User: The target is 8-oxo-dGTP diphosphatase from the Terrabacteria group.

Target sequence: MTSYDSSSQTKKRINVVGAVLVDGDTVLAAQRGAAMSLSGLWEFPGGKIEPNETPQQALRRELEEELLCTAEVGDHLETTEYEYDFGLVILSTYICRLVEGTPELTEHAEIRWVPVSELHSLDWAPADIPAVDRLVREHGQ

Starting minibinder: DERMVAIFLRYLVYSLPSHEGRREARKKFRKMSPEEKEKLYEENKKKFLELLRKGEIDEFEIKR

Co-folded model of the target and the binder:
Amino acid sequence: MTSYDSSSQTKKRINVVGAVLVDGDTVLAAQRGAAMSLSGLWEFPGGKIEPNETPQQALRRELEEELLCTAEVGDHLETTEYEYDFGLVILSTYICRLVEGTPELTEHAEIRWVPVSELHSLDWAPADIPAVDRLVREHGQ
Amino acid sequence: DERMVAIFLRYLVYSLPSHEGRREARKKFRKMSPEEKEKLYEENKKKFLELLRKGEIDEFEIKR
């Protein structure tokens, strides 16, 4: 019995950005909707980096498209690689602050401003967990 | 069903080539009632299901 069915498979590398939108001691969490992979799990909102975009450009664009708001993209927080069935996700998260508009639900099932101390109460997508852990750890300092 | 309607609407958004177009489509869809969304889906169901059967839509589900 030899393994010959999966040796040539190459998983797609998916470079995504996520926004940690901060307001006081809260951050914005978004629940993935029914049309999305990992439906029902929570994430920092964002999306794929398109050709010829910087991570910051991608994140600003994604927030305008998905949440109808504009944010200033600040410091890099965390980069995590996680292998899902559909591909290898490379998630880079950035601290962000709103500059125009208020986040509005368009595609996610729910959006919620969550105190950093309570982030672990949500069921996070695996790729987002290291950023969540870091936020909680650093908030307690 | 509700999931299939949601997948259809997402497909429509990502089929638009421009940032502005995608943003405006999302704004439009968020204001639609469930009944309006269902009607739009039913009007396009045959073509949409054919695209899904051919596998041309699955790539739009690959988001983090």

Advisor: Every structure and effect discussed here is a prediction, and none rests on a binding measurement.

User: With the starting design as the template, what does R22Y+K27L+I62L do?

Advisor: This mutant is predicted to bind worse. In the template, R22 forms salt bridges with target E50 and E65, K27 rests against target L68, and I62 against target F86. The mutant cannot be placed reliably, and no single replacement can be blamed.

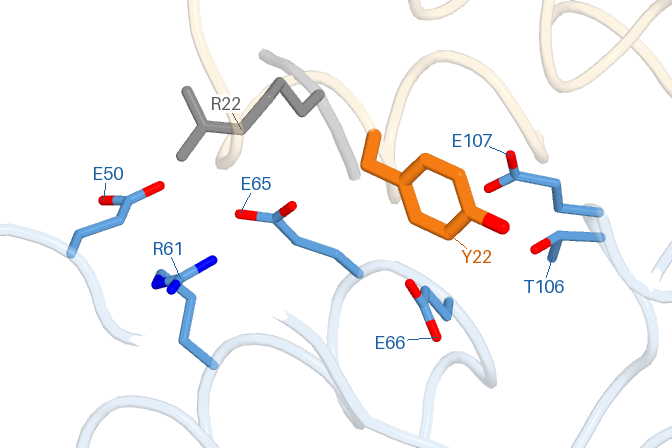
R22Y overlaid on the template's pose, with the old side chain gray, the new one orange, and target residues including E50 and E65 blue. Only one of the repeated predictions is pictured each time, with dashes for its possible hydrogen bonds; the text goes by what most predictions agree on, which may be fewer bonds.

User: What about R22M+R30N+E61A?

Advisor: It is predicted to bind more weakly. Binder E61 has no steady partner, but the two arginines pair with target E50, E65 and E104. Losing their charges is a plausible cause, though the new binding geometry is uncertain.

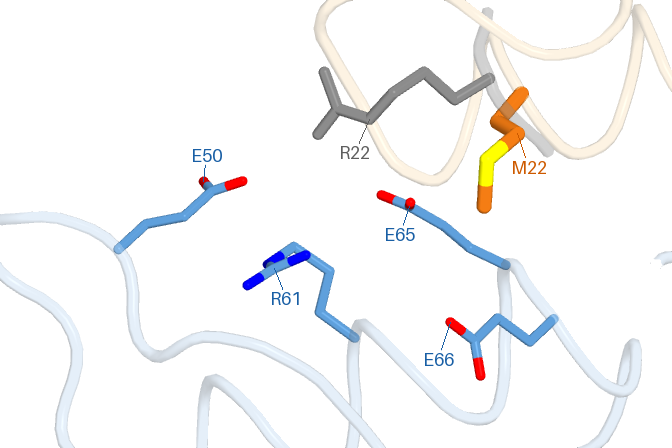
R22M overlaid near target E50, R61, E65 and E66.

User: And I7R+K39E+L49K?

Advisor: Predicted binding is about the same, so the template stays. Arginine at binder position 7 leans on target A35 as isoleucine does, and positions 39 and 49 make no lasting target contact in either form.

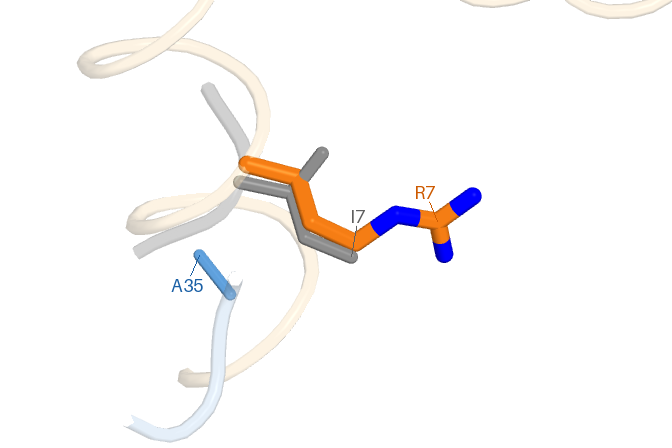
I7R beside target A35.

User: How does I62Q fare?

Advisor: It is predicted to impair binding. Binder I62 lies against target F86 and hydrogen-bonds through its backbone to target K48. A polar amide may suit the aromatic neighbor less well, but there is no dependable pose to confirm this.

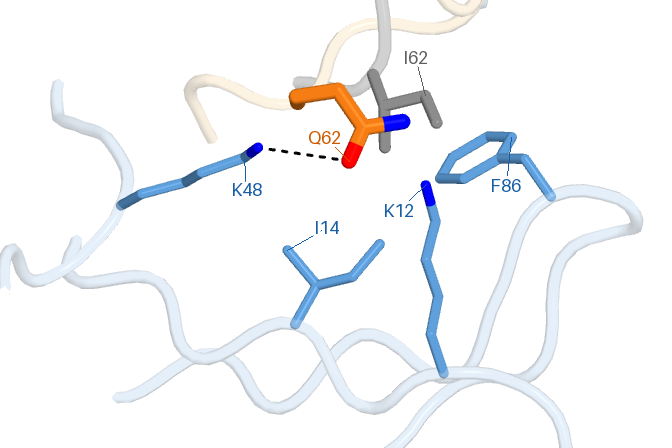
I62Q among target K12, I14, K48 and F86.

User: What happens with R10K+R26L+R64I?

Advisor: The mutant is predicted to bind worse. In the template, R10 and R26 both pair with target E107, and R64 with target E43 and D128. With three arginines changed together and the resulting placement unclear, their effects cannot be separated.

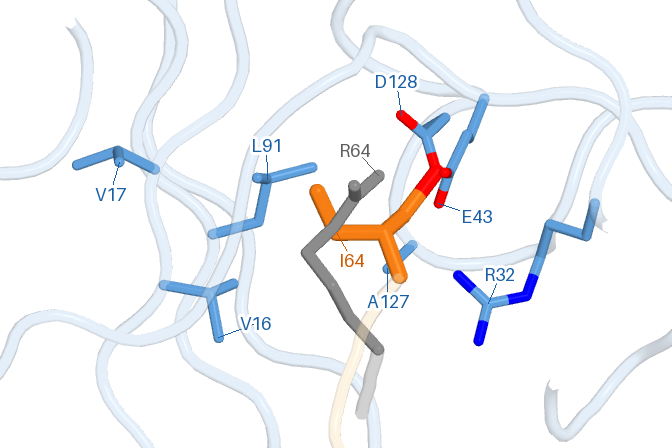
R64I with target R32, E43 and D128.

User: And R22E+R23A+R64K?

Advisor: This combination is predicted to bind more weakly. Glutamate at binder position 22 would face target E50 and E65, inviting repulsion, and alanine cannot reproduce R23's hydrogen bond to the backbone of target E64. Both are inferences from the template, since the mutant's position is unresolved.

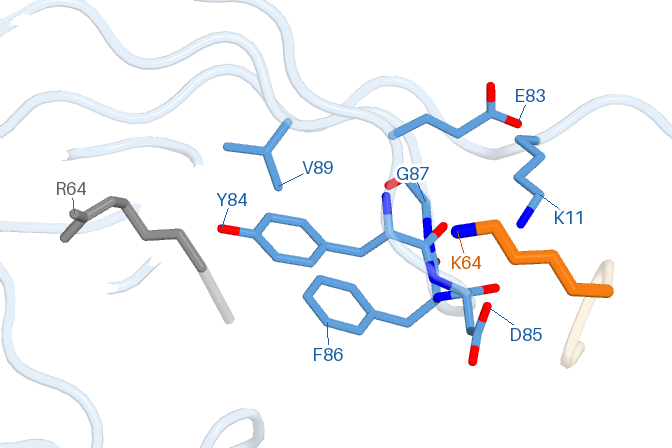
R64K overlaid near target Y84, D85 and F86.

User: What does H19Y do?

Advisor: The replacement is predicted to impair binding. Binder H19 nestles against a target helix at R61, E64 and E65, hydrogen-bonding to both glutamates. Tyrosine may be too long for that arrangement, although its own contacts are uncertain.

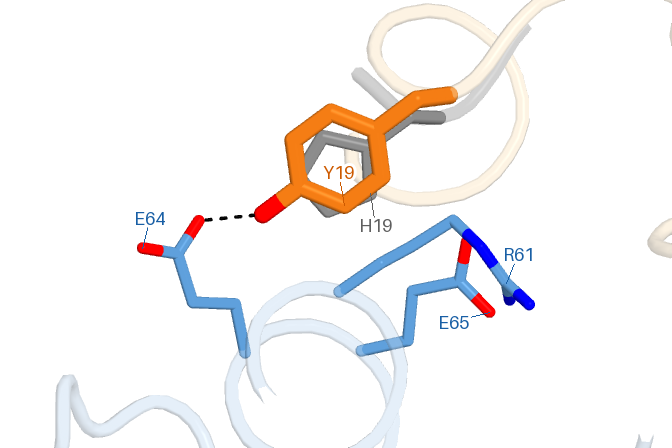
H19Y beside target R61, E64 and E65.

User: And R30L?

Advisor: It is predicted to bind worse. R30, in the binder's second helix, makes a salt bridge with target E104 and a hydrogen bond to the backbone of target L105. The mutant has no trustworthy pose, but a leucine side chain can supply neither interaction.

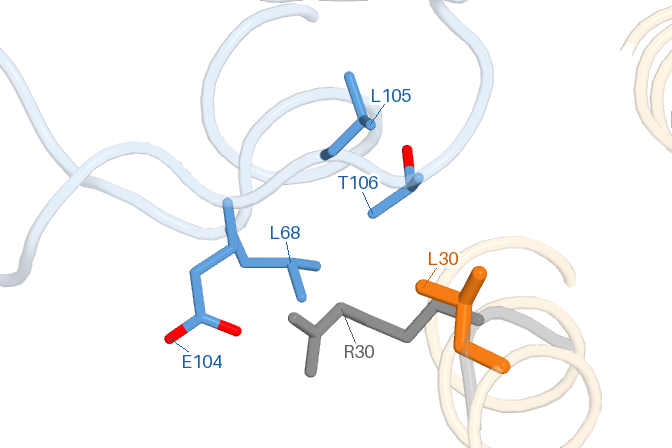
R30L overlaid near target L68, E104, L105 and T106.

User: What about R64I alone?

Advisor: This mutant is predicted to bind far more tightly and becomes the template. The binder's terminal arginine pairs with target E43 and D128, but sits near the like charge of target R32. Isoleucine instead settles against target I14, K48 and F86, its backbone hydrogen-bonding to R32, while binder K63 gains a backbone bond with target S37. This fit apparently outweighs the lost salt bridges, which suggests that R10K, R26L or both caused the earlier triple mutant's setback.

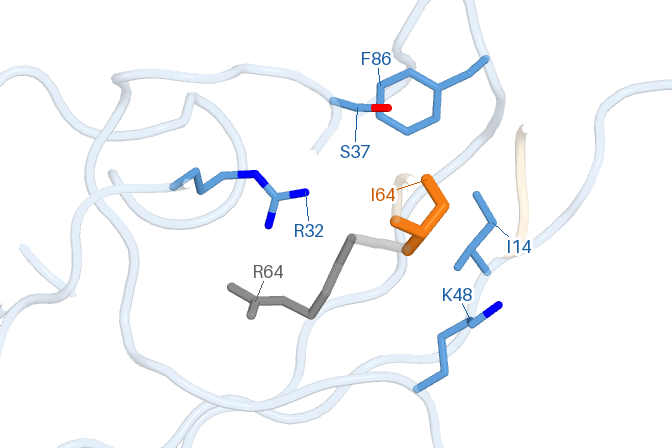
R64I, with the old binder overlaid on the new pose, near target I14, R32, K48 and F86.

User: How does F60E fare?

Advisor: It is predicted to improve binding and is carried forward. F60, in the binder's fourth helix, lies against target F86, which glutamate only grazes. A negative charge may suit nearby target K12, but the contacts do not clearly explain the gain.

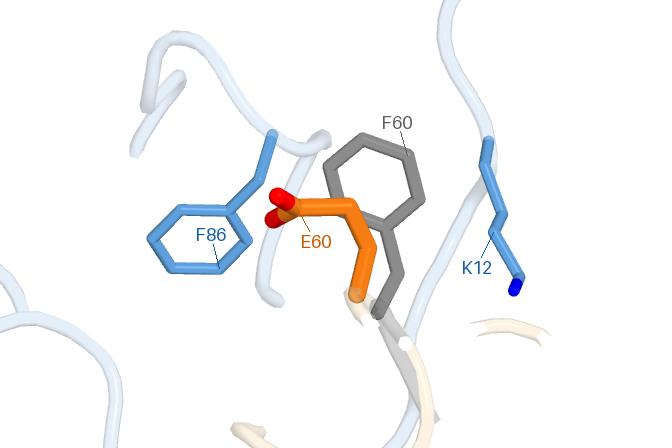
F60E beside target K12 and F86.

User: And I64R?

Advisor: Restoring arginine is predicted to impair binding severely. It keeps the contacts with target R32 and F86 but loses those with I14 and K48, and binder E61 and K63 lose backbone hydrogen bonds. A positive side chain seems poorly suited to this hydrophobic patch edged with basic residues.

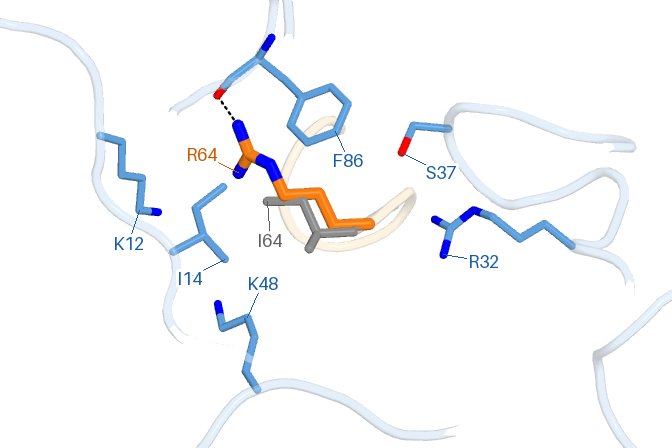
I64R among target I14, R32, K48 and F86.

User: What does Y14K+R23T+D58N do?

Advisor: It is predicted to bind better, and all three replacements join the template. Binder position 14 has no steady contact either way, T23 only brushes target E64, E65 and L68 where arginine packs, and N58 gives up a salt bridge with target K12. Binder K63 gains contact with target A35, but the cause of the improvement is unclear.

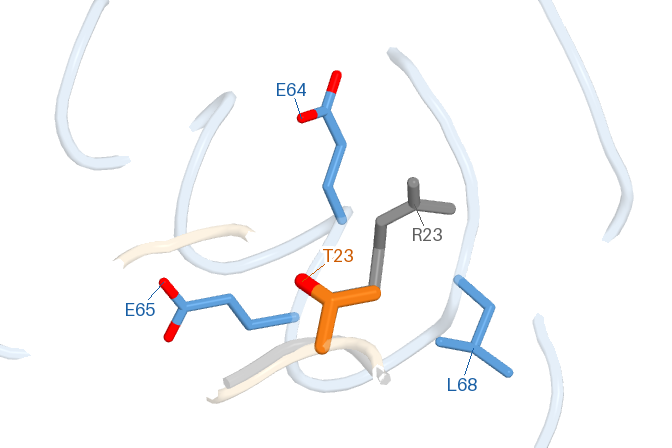
R23T beside target E64, E65 and L68.

User: What about I64W?

Advisor: This mutant is predicted to bind more weakly. Tryptophan reaches further, to target V16, L38 and V89, yet the backbone hydrogen bond to target R32 disappears. Its bulk may push the binder's terminus out of position.

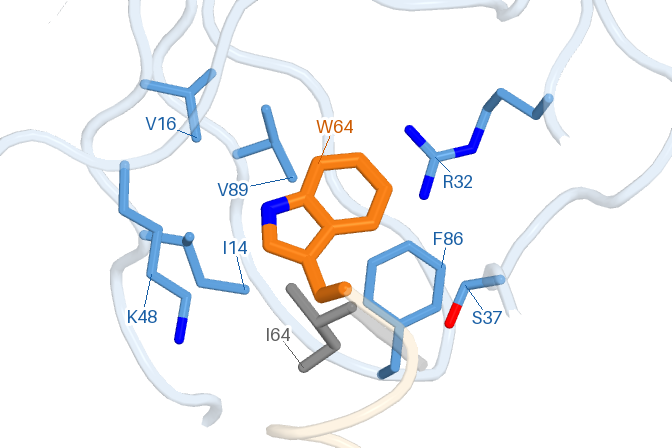
I64W among target I14, V16, R32, F86 and V89.

User: And R22H+E60V+E61Q?

Advisor: Together they are predicted to impair binding greatly. In this template, R22 pairs with target E50 and E65, E60 rests on target F86, and E61 pairs with target K12 and K48. Stripping charges from two separate patches probably matters, though the mutant cannot be positioned with confidence.

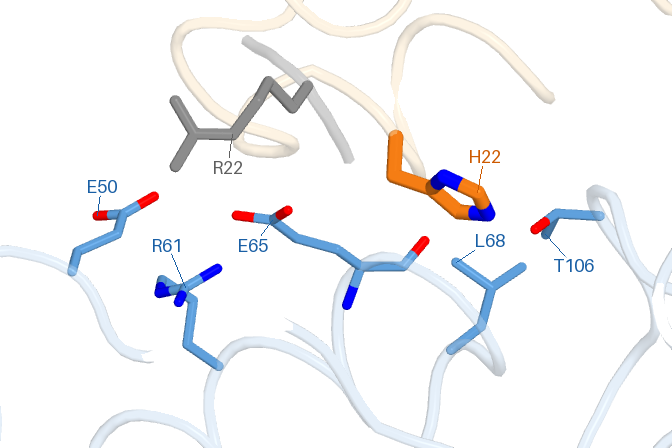
R22H overlaid near target E50, R61 and E65.

User: How does E61L fare?

Advisor: It is predicted to bind worse. The salt bridges to target K12 and K48 vanish, leaving leucine in glancing contact with K48. These lysines appear to favor an acidic partner.

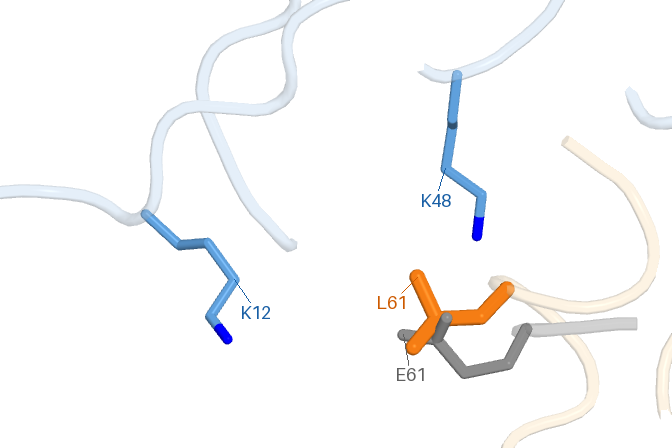
E61L beside target K12 and K48.

User: And I7K?

Advisor: The mutant is predicted to bind more weakly. Lysine hardly reaches target A35, and binder A6 and K63 also lose touch with that alanine. Arginine keeps this contact in the earlier, neutral triple mutant, so lost packing is a likelier cause than positive charge.

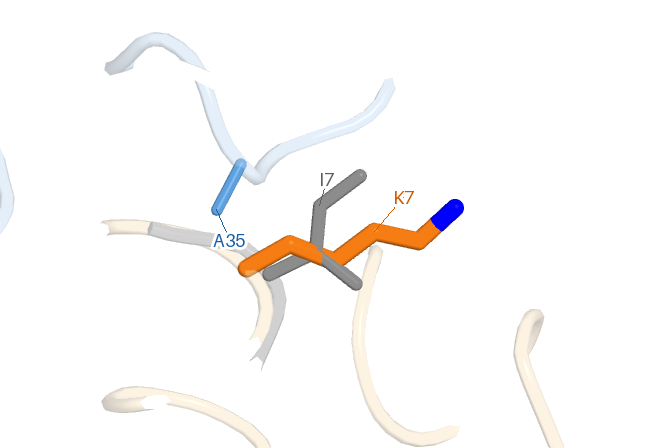
I7K beside target A35.

User: What does R26K do?

Advisor: It is predicted to impair binding. Lysine retains the salt bridge with target E107 and the contact with T106, but lets go of target E65 and E66. Arginine's longer reach and broad guanidinium group seem better able to span these acids.

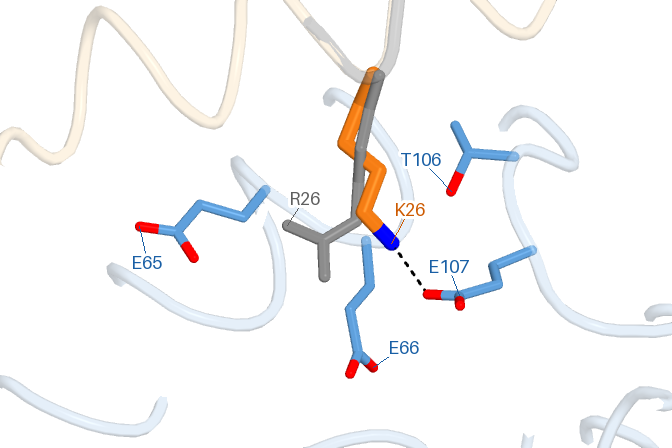
R26K among target E65, E66, T106 and E107.

User: What about R22K+R26K+I64F?

Advisor: This mutant is predicted to bind far worse. Neither lysine keeps the salt bridges that the arginines make with target E50, E65 and E107. Phenylalanine preserves isoleucine's contacts and adds target V16 and V89, so the lysines are the likelier cause, although I64F is not tested alone.

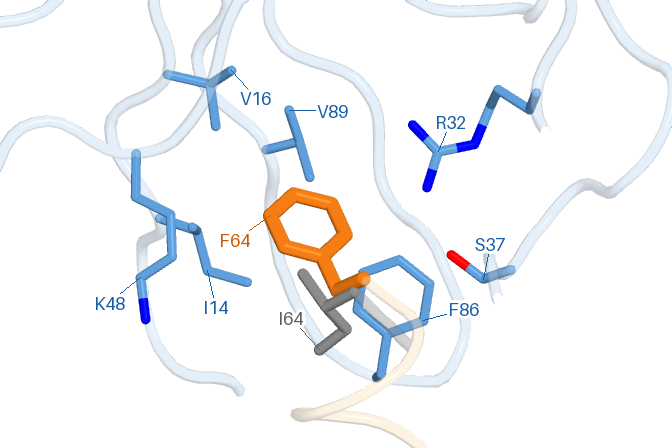
I64F among target I14, V16, F86 and V89.

User: And K63H?

Advisor: It is predicted to bind much more weakly. Binder K63 lies along the target loop at A35, M36 and S37, whereas histidine packs only against S37. Histidine gains a backbone hydrogen bond to target R32, but binder I64 loses its own, and binder E61 loses its salt bridge with target K12. The shorter ring may unsettle the whole terminus.

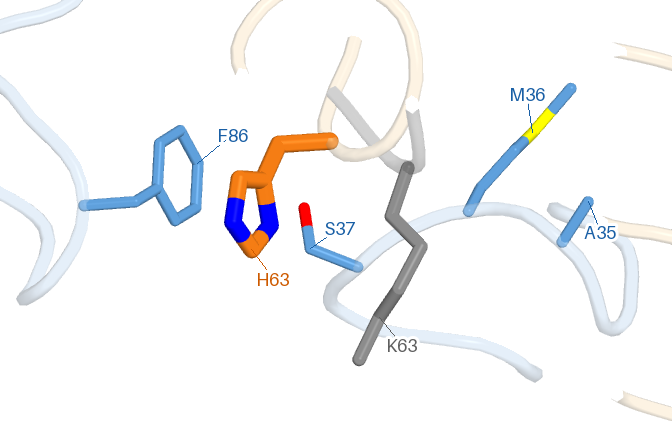
K63H beside target A35, M36, S37 and F86.

User: Which design comes out best overall?

Advisor: The one carrying Y14K+R23T+D58N+F60E+R64I, which is predicted to bind far more tightly than the start.

Its sequence: DERMVAIFLRYLVKSLPSHEGRTEARKKFRKMSPEEKEKLYEENKKKFLELLRKGEINEEEIKI

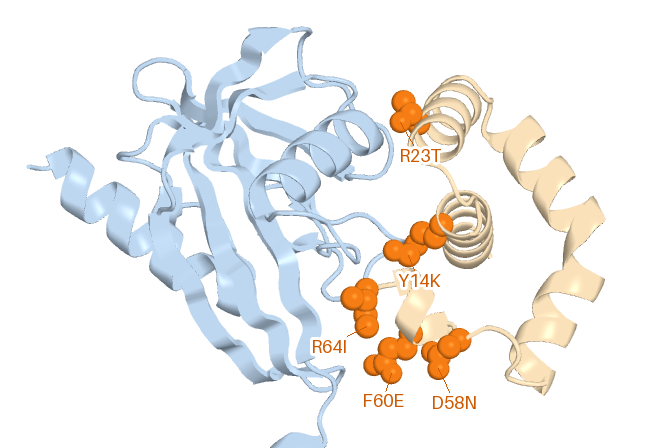
The final complex, with the target pale blue, the binder pale orange and the side chains that differ from the start as orange spheres.

User: What does this target want from a binder?

Advisor: The predictions favor a basic second helix facing the target's acids: arginines at binder positions 22, 26 and 30 for target E50, E65, E104 and E107, and histidine at 19 to hydrogen-bond with target E64 and E65. On the first helix, R10 also pairs with target E107, and position 7 does best when it stays against target A35.

At the binder's C-terminal end, they favor isoleucine at 64 for target I14, K48 and F86, lysine at 63 along the target's A35 to S37 loop, and isoleucine over glutamine at 62. Glutamate suits position 61, facing target K12 and K48, and is preferred to phenylalanine at 60.

They disfavor arginine or tryptophan at binder position 64, histidine at 63, tyrosine at 19 and removal of the charge at 61. Replacing the arginines at 22, 26 or 30 is also best avoided, and at 26 even lysine is predicted to bind more weakly.